# A nanobody against a DUF1456 family protein

The target is a DUF1456 family protein from Dyella.

Target sequence: MNYRQPPLNRAVNPMKMNWLWRLTCEVGYVGVDDVLSALNEAGIRVSRERALGWFKSEGEDGYFPLTIAELEQNLRALQSVRSGSLHATLSGIAGK

Starting nanobody, numbered sequentially rather than by an antibody scheme: QVQLVESGGGLVQAGGSLRLSCAASGFTSSIFYTHWYRQAPGKEREWVAAITTLTGIIHYADSVKGRFTISRDNAKNTVYLQMNSLKPEDTAVYYCNVRAGGLFRPREEYWGQGTQVTVSA

Co-folded model of the target and the binder:
């Protein structure tokens, strides 16, 4: 079994990267300002215009294609902030 | 301040059509989910339809599938409910519900004041 292939011939279409990003953000209730804040905390500076472009589809004004490397970067930054936020919450409950 | 303004309700004959609007303003967080609910007198509030803001995924209650169409105008931050082939059992107050916020901000939920839809036999 090839772990890199999706089942049922559902390979990720590169033209759908921004749509998958938007779906991911909807599931997580993540807005563009949350992404920019998380990236900044990770030492990664991305213009607001580029980040807004990730939320656009092909053919829309201001579209910027999201790469798989940028997807991983963004998710790792968001995960890092979430982990820090969880630690702060648990410490606040326990040590406040 | 957060505002949801519903409009488009009224009295219509069975078989007729109405289009409801829900205009959202004053949010500092991204809006991710917009729902329509309805409540007939003496009944529990019933979910009708939903649309997601970023991907445009749409869901309908079985009772309205094929008759109602939800849509969004992103430029106006407005969600519509086109109601066709209306039946007397569609008579209710229709409410707009918006869900916003999330992982890095508290989740928020807001309700409009409702718009009356009355379908006469």
């Amino acid at each position: 079994m090839n772990y890199r292939q999706p089942p049922l011939n559902r390979a990720v279409n590169p033209m759908k990267m921004n749509w998958l990003w938007r779906l991911t953000c909807e599931v997580g209730y993540v807005g563009v300002d949350d992404v920019l804040s998380a990236l900044n905390e990770a030492g990664i500076r991305v213009s607001r215009e580029r980040a807004l472009g990730w939320f656009k589809s092909e053919g829309e004004d201001g579209y910027f294609p999201l790469t798989i490397a940028e997807l991983e970067q963004n998710l790792r930054a968001l995960q890092s902030v979430r982990s820090g936020s969880l630690h702060a919450t648990l410490s606040g409950i326990a040590g406040k | 301040q957060v505002q949801l303004v519903e409009s488009g309700g009224g009295l219509v004959q069975a078989g007729g059509s109405l289009r409801l609007s829900c205009a959202a303003s004053g949010f500092t967080s991204s809006i991710f989910y917009t729902h329509w609910y309805r409540q007939a007198p003496g009944k529990e509030r019933e979910w009708v339809a939903a649309i997601t803001t970023l991907t445009g995924i749409i869901h309908y209650a079985d009772s309205v599938k094929g008759r109602f169409t939800i849509s969004r105008d992103n430029a106006k931050n407005t969600v519509y409910l086109q109601m066709n082939s209306l039946k007397p059992e569609d008579t209710a107050v229709y409410y707009c519900n918006v869900r916003a916020g999330g992982l890095f901000r508290p989740r928020e939920e807001y309700w409009g004041q409702g718009t009356q839809v009355t379908v006469s036999a």

All structures and binding outcomes here are computed predictions, with no measurements behind them.

## 1. Phe32→Val

The starting design, our first incumbent, has no reliable pose on the target, so Phe32 in its CDR1 has no known partners. Swapping it for the smaller valine is predicted to diminish binding. The mutant's placement is also uncertain, leaving no contacts to explain the result.

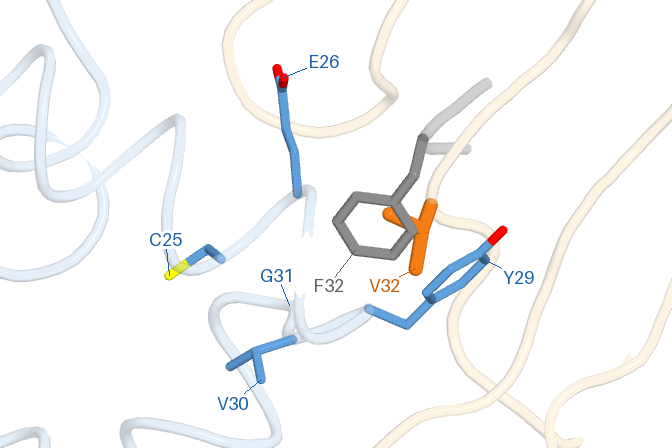
Phe32→Val with the old side chain gray, the new one orange, and target residues including Glu26, Tyr29 and Val30 blue. Dashes in these pictures mark polar contacts in a single prediction; the text goes by what most predictions agree on, which may be fewer bonds.

## 2. Gly101→Ala + Gly102→Tyr + Phe104→Tyr

These CDR3 swaps give two glycines side chains and add a hydroxyl to a ring, all at positions without established contacts. By the model, the mutant is less likely to bind. Losing glycines may restrict the loop, but the pose remains unresolved and no swap can be singled out.

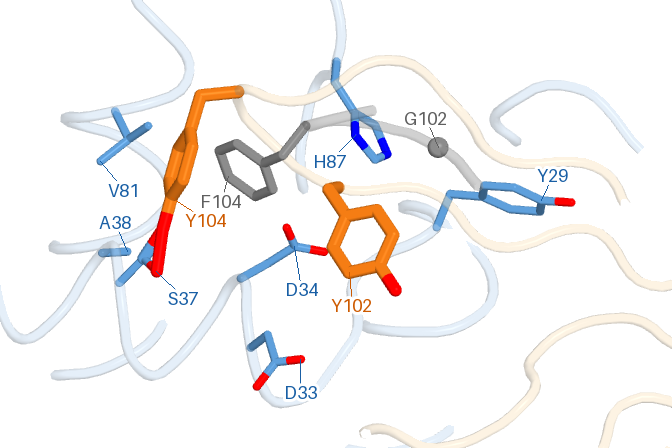
Phe104→Tyr and Gly102→Tyr, with target Tyr29, Asp34 and Val81.

## 3. Thr55→Phe

Thr55 in CDR2, its partners unknown, trades a small polar side chain for an aromatic one. The swap is predicted to diminish binding. A hydrogen-bonding group is gone, though whether that matters cannot be read from so uncertain a complex.

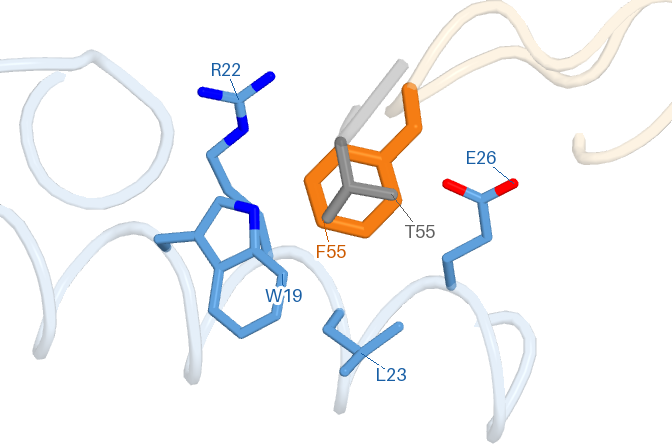
Thr55→Phe, with target Trp19, Arg22, Leu23 and Glu26.

## 4. Phe32→Leu

Leucine keeps more of the bulk of Phe32, still unplaced, than valine does. This mutant is less likely to bind, by the model. No dependable pose emerges, but the two results suggest that aliphatic side chains substitute poorly for this ring.

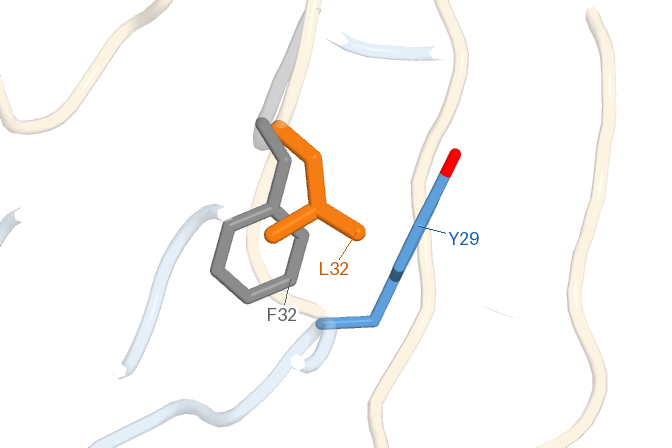
Phe32→Leu with target Tyr29, the old binder overlaid on the new pose.

## 5. Leu54→Glu

Hydrophobic Leu54 in CDR2, with no assignable contacts, becomes negatively charged. The change is predicted to diminish binding. Burying a carboxylate is generally costly, but without a settled pose that explanation is a guess.

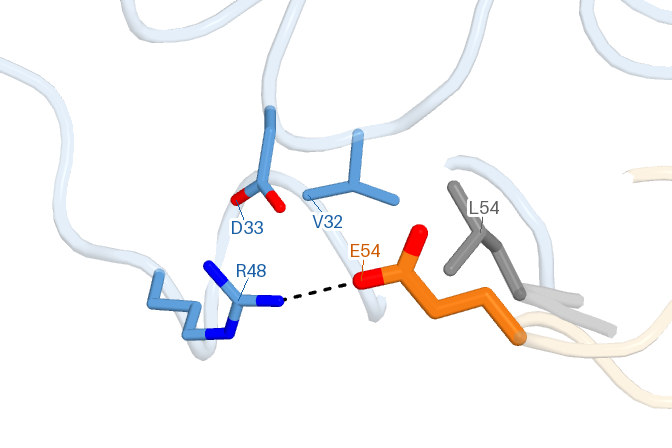
Leu54→Glu with target Val32, Asp33 and Arg48, the old binder overlaid on the new pose.

## 6. Phe32→Leu + Gly102→Asn + Phe104→Leu

Two rings become leucines and a CDR3 glycine gains an amide, again where partners are unknown. The model rates the mutant less likely to bind. Its position stays unclear, and since Phe32→Leu is unfavorable alone, little is learned about the other swaps.

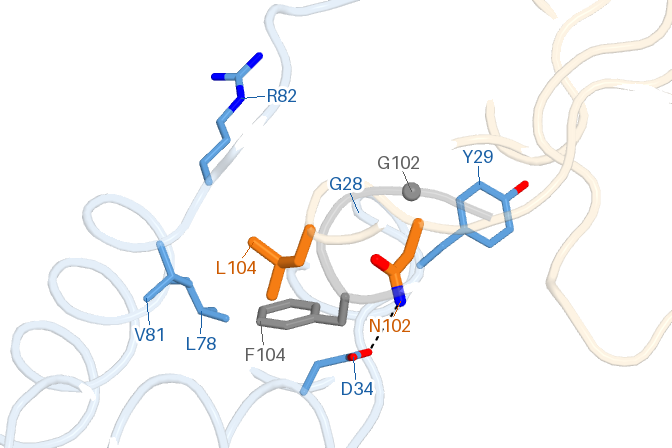
Phe104→Leu and Gly102→Asn with target Tyr29, Asp34 and Leu78, the old binder overlaid on the new pose.

## 7. Gly102→Asn

Gly102, which has no defined contacts, now changes by itself. Asparagine is predicted to diminish binding, and the starting design remains the incumbent. There is no trustworthy interface to inspect, though every mutant lacking this glycine has lost ground, perhaps because the loop needs its flexibility.

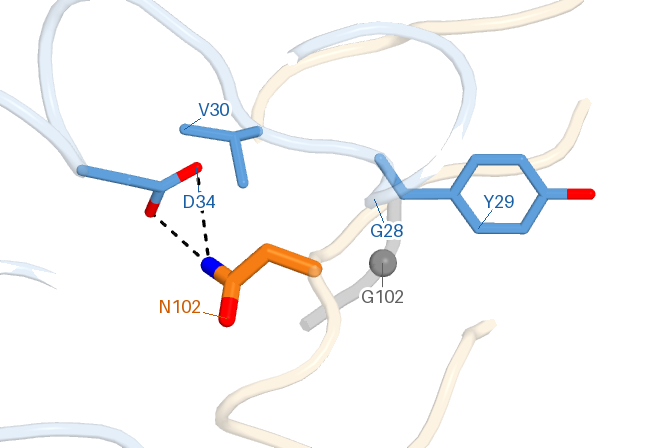
Gly102→Asn, with target Gly28, Tyr29, Val30 and Asp34.

## 8. Leu103→Arg

Leu103 in CDR3, without known partners, gives way to a long, positively charged side chain. The swap is predicted to boost binding greatly, and the mutant becomes the incumbent.

A definite pose appears. Arg103 forms a backbone-to-backbone hydrogen bond with the target's Tyr29 and both lies against and makes a backbone hydrogen bond to the target's Asp34. Leucine could supply those backbone bonds too, so they do not fully explain the gain. Positive charge may suit a surface carrying the target's Glu26, Asp33 and Asp34.

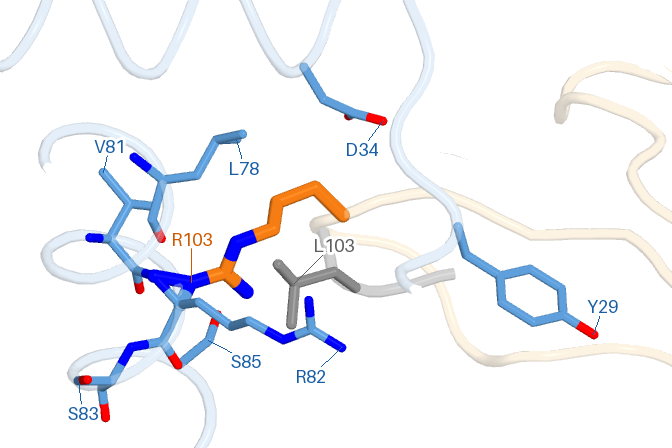
Leu103→Arg, with target Tyr29, Asp34, Leu78 and Val81.

## 9. Tyr33→Ala + Ile58→Thr + Arg103→Leu

In CDR1, Tyr33 rests against the target's Glu26 and Tyr29 and hydrogen-bonds to the backbone of that glutamate. Ile58 in CDR2 makes no lasting contact, while Arg103 holds the target's Tyr29 and Asp34. With all three swapped, the mutant is far less likely to bind, by the model. The pose becomes uncertain again. Losing the arginine is a plausible cause, although the other swaps may contribute.

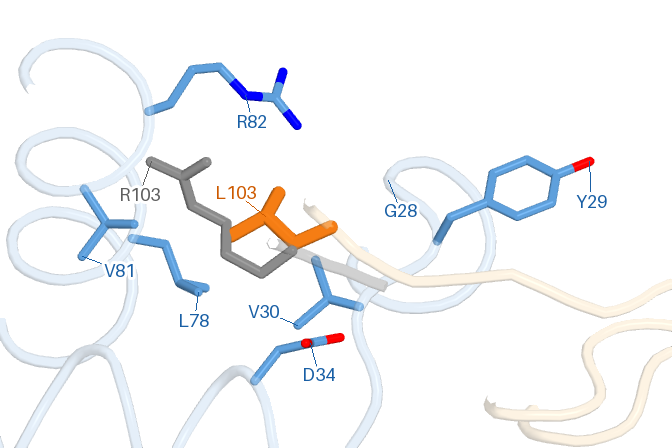
Arg103→Leu, with target Tyr29, Val30 and Asp34.

## 10. Tyr33→Gly + Leu54→Met + Arg103→Leu

Tyr33 and Arg103 start with the contacts just described. Leu54 nestles among the target's Arg22, Cys25, Glu26 and Phe55, making backbone hydrogen bonds to the arginine and glutamate. The combination is predicted to diminish binding sharply.

Gly33 has no steady partner, Met54 keeps the leucine's contacts except its packing against the target's Arg22, and Leu103 reproduces those of Arg103. So much survives that contacts explain the large loss poorly. This mutant and the previous one both lack the tyrosine and the arginine, so their roles cannot be separated here.

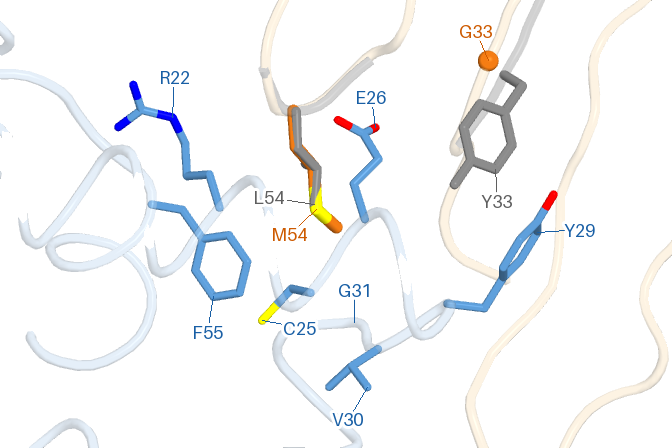
Leu54→Met and Tyr33→Gly, with target Cys25, Glu26, Tyr29 and Phe55.

## 11. Phe32→Trp

Phe32 lies against the target's Glu26, Tyr29 and Val30, and tryptophan enlarges its ring system. By the model, binding becomes much less likely.

Trp32 touches the same residues, but other contacts suffer. Leu54 loses its backbone hydrogen bond to the target's Arg22 and its packing against Cys25, and Arg103 loses its backbone bond to the target's Asp34. The larger ring probably disturbs the seating of the other loops. With valine and leucine also unfavorable, this position seems to need phenylalanine's particular shape.

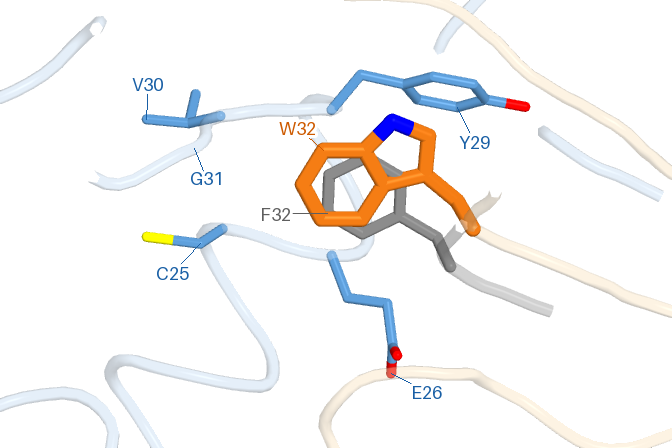
Phe32→Trp, with target Glu26, Tyr29 and Val30.

## 12. Leu54→Met

Leu54, set among the target's Arg22, Cys25, Glu26 and Phe55, is the only residue changed. Methionine is predicted to boost binding and joins Arg103 in the incumbent.

Met54 keeps the same partners and backbone bonds, but the pose shifts. Ala100 and Phe104 gain backbone hydrogen bonds to the target's Tyr29 and Asp34, respectively, and the Arg103 side chain bonds to the backbone of the target's Gly28. In exchange, Phe32 and Tyr33 stop packing against the target's Glu26, and Arg103 against its Asp34. An unbranched, flexible side chain may fill the same nonpolar patch while letting CDR3 settle more favorably.

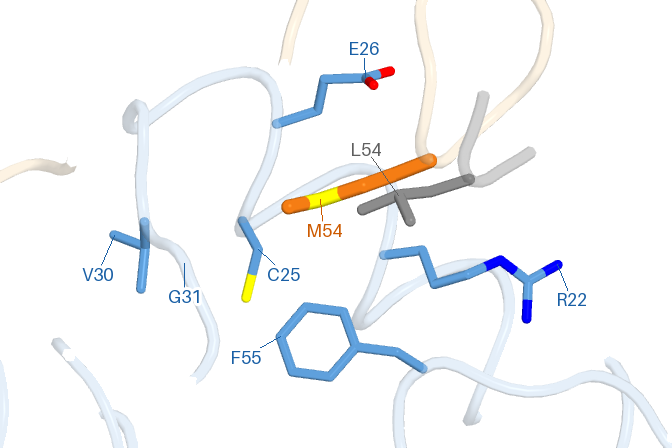
Leu54→Met, with target Arg22, Cys25, Glu26 and Phe55.

## 13. Thr52→Gly + Thr53→Ser + Arg105→Ala

In CDR2, Thr52 touches and hydrogen-bonds to the target's Glu26, which Thr53 engages through a backbone bond. Arg105 in CDR3 only brushes the target's Asp33, Asp34 and His87. Shrinking all three leaves predicted binding essentially unchanged, and the incumbent stays.

Gly52 grazes the glutamate, Ser53 keeps the backbone bond, and Ala105 has no regular partner. As the pose shifts, Tyr33 regains the target's Glu26, while the bonds from Ala100 to target Tyr29 and from Arg103 to target Gly28 disappear. The trimmed side chains may contribute little here, or their effects may cancel.

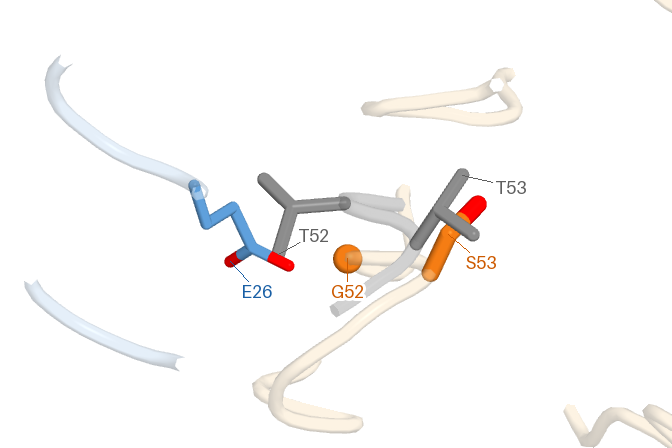
Thr52→Gly and Thr53→Ser, with target Glu26.

## 14. Thr52→Gly

This swap alone removes the hydroxyl with which Thr52 bonds to the target's Glu26. The mutant is about as likely to bind as the incumbent, by the model, and is not kept.

Gly52 makes only glancing contact. The CDR3 hydrogen bonds gained with Met54 vanish, while Tyr33 returns to the target's Glu26 and Arg103 to its Asp34. The threonine's bond appears dispensable, perhaps because neighboring binder residues also satisfy the glutamate.

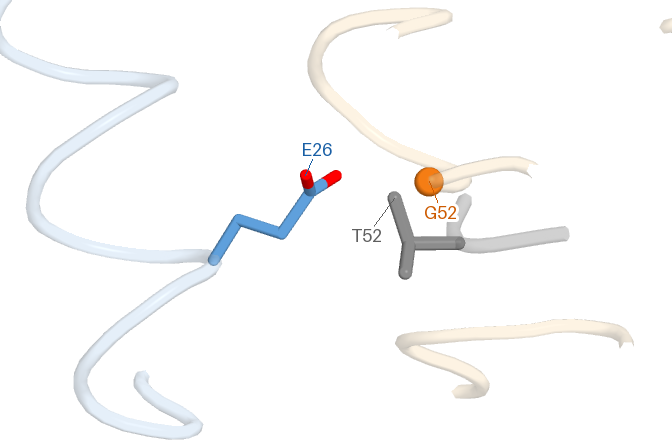
Thr52→Gly, with target Glu26.

## 15. Tyr33→Gly + Thr52→Gly + Thr53→Ser

In the incumbent, Tyr33 leans only on the target's Tyr29, while Thr52 and Thr53 bond to the target's Glu26. Together the swaps are predicted to boost binding, and all three are carried forward.

Gly33 makes no steady contact, Gly52 skims the glutamate and Ser53 preserves its backbone bond. Elsewhere, Arg105 now packs against the target's Asp33 and hydrogen-bonds to its Ser37, while Thr55 leaves the target's Arg22. Removing bulk may let the loops seat better. No mutant isolates Tyr33→Gly or Thr53→Ser, so the credit belongs to the combination.

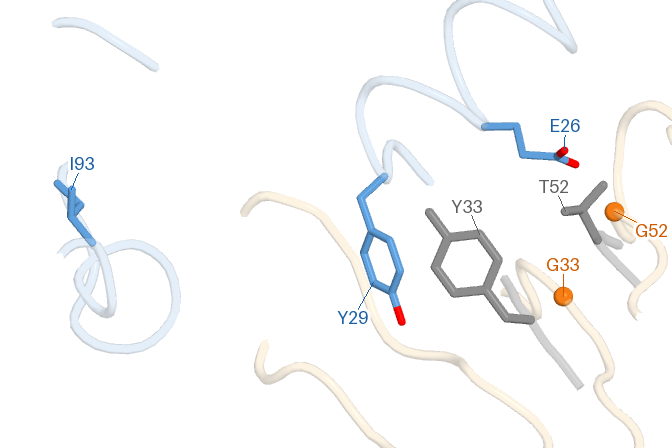
Tyr33→Gly and Thr52→Gly, with target Glu26, Tyr29 and Ile93.

## 16. Phe32→Val + Ala100→Leu + Arg103→Gln

Phe32 covers the target's Tyr29, Val30 and Gly31, and Ala100 makes a backbone bond to that tyrosine. Arg103 touches the target's Val30 and hydrogen-bonds to its Gly28, Tyr29 and Asp34. Replacing all three is predicted to diminish binding severely. The model can no longer place the nanobody reliably. Each swap alters a residue holding the same target loop, and the damage cannot be apportioned.

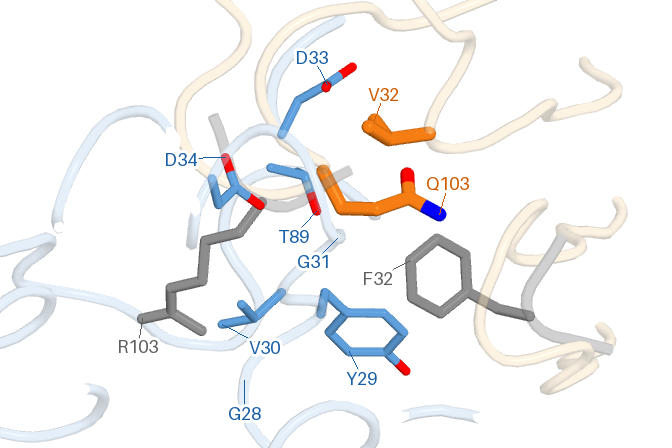
Arg103→Gln and Phe32→Val, with target Gly28, Tyr29, Val30 and Asp34.

## 17. Gly52→His

Gly52, in faint contact with the target's Glu26, acquires an imidazole ring. The mutant is far less likely to bind, by the model. No convincing pose remains. Since threonine and glycine are both tolerated, histidine is probably too bulky for this position.

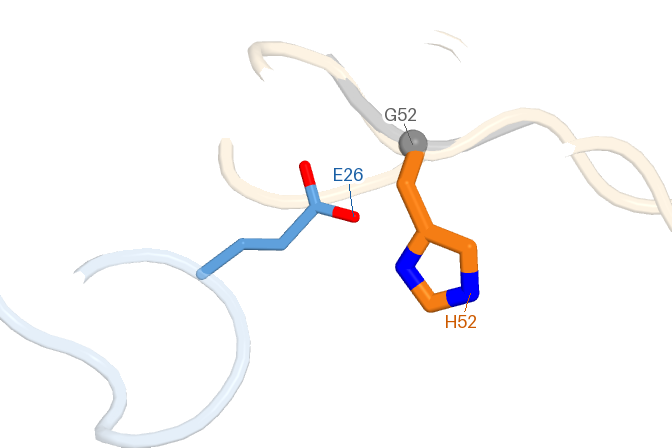
Gly52→His with target Glu26, the mutant overlaid on the earlier design's pose.

## 18. Met54→Trp + Thr55→Trp + Arg99→Trp

Met54 lies against the target's Cys25, Glu26 and Phe55, with backbone bonds to its Arg22 and Glu26. Thr55 touches the target's Leu23 and Glu26, bonding to the latter through both backbone and side chain. Arg99 in CDR3 just reaches the target's Tyr29. A steep drop in binding is predicted for the triple tryptophan mutant. The defined pose is lost, plausibly through crowding and the removal of Thr55's hydroxyl, although no single swap can be blamed.

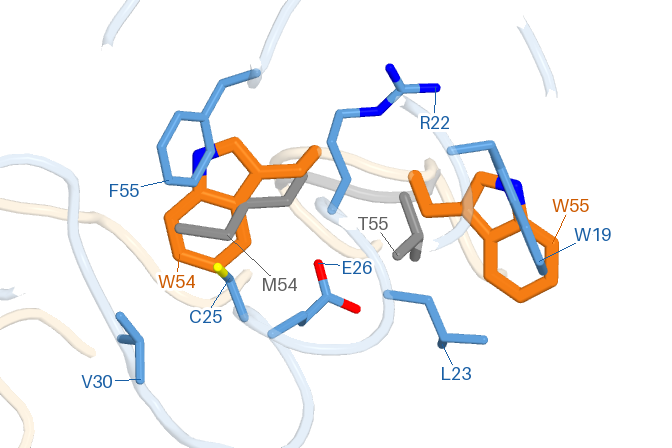
Met54→Trp and Thr55→Trp with target Arg22, Leu23, Glu26 and Phe55, the mutant overlaid on the earlier design's pose.

## 19. Arg103→Leu

Arg103 bonds to the backbone of the target's Gly28, makes backbone bonds to its Tyr29 and Asp34, and touches its Val30. Restoring leucine alone is predicted to diminish binding, so the incumbent stands.

Leu103 retains the bonds to the target's Tyr29 and Asp34 and packs against its Val30 and Asp34, but cannot make the side-chain bond to Gly28. Phe104 gains contact with the target's Arg82, while Arg105 loses the target's Asp33 and Ser37. Arginine's charge and hydrogen-bond donors thus seem to help position CDR3 in a way that hydrophobic contact cannot.

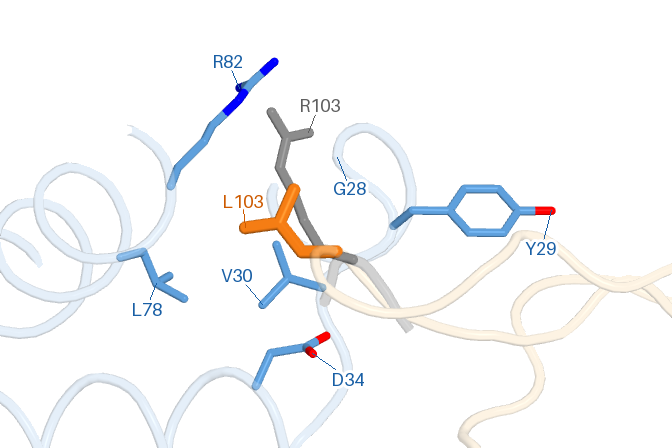
Arg103→Leu, with target Gly28, Tyr29, Val30 and Asp34.

## What the target wants

The best design comes from mutant 15 and carries Tyr33→Gly + Thr52→Gly + Thr53→Ser + Leu54→Met + Leu103→Arg. It has a well-defined modelled interface and is predicted to be far more likely to bind than the starting nanobody.

Final sequence: QVQLVESGGGLVQAGGSLRLSCAASGFTSSIFGTHWYRQAPGKEREWVAAIGSMTGIIHYADSVKGRFTISRDNAKNTVYLQMNSLKPEDTAVYYCNVRAGGRFRPREEYWGQGTQVTVSA

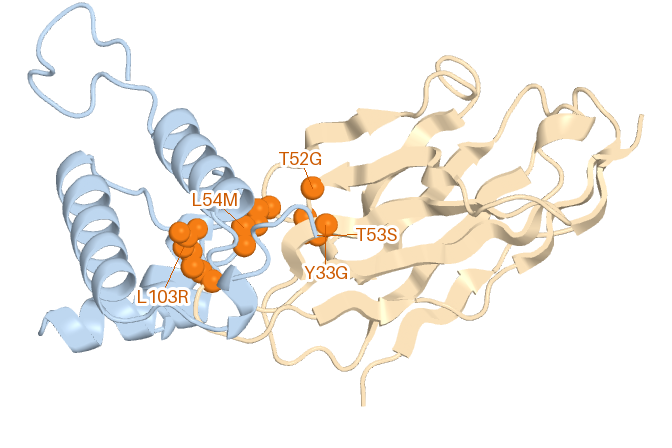
The final complex, with the target pale blue, the binder pale orange, and side chains that differ from the start as orange spheres.

The predictions favor a binder that follows the target's loop from Tyr29 to Gly31 and grips the helices on either side. In CDR3, they favor arginine at 103, bonding to that loop and to the acidic helix beyond it. Beside it, Phe104 meets the target's Asp34, Leu78 and Val81, and Arg105 forms a salt bridge with the target's Asp34, though neither is tested alone. In CDR1, phenylalanine at 32 is preferred over the smaller and larger side chains tried, and Ser30 bonds to the backbone of the target's Val32.

In CDR2, the model favors flexible, nonpolar methionine at 54 against the target's Cys25 and Phe55, and small, polar threonine at 55. Binder residues 53 to 55 surround the target's Glu26 with hydrogen bonds, while Ile57 rests on the target's Trp19. Small residues at binder positions 33, 52 and 53 are favored as a set.

The predictions argue against bulky rings at binder positions 52 and 55, negative charge at 54, and replacing Gly102, although the single swaps at 54, 55 and 102 behind that advice lack a reliable pose. Above all, they favor keeping Phe32 and Arg103 and leaving the loops room to make their backbone hydrogen bonds.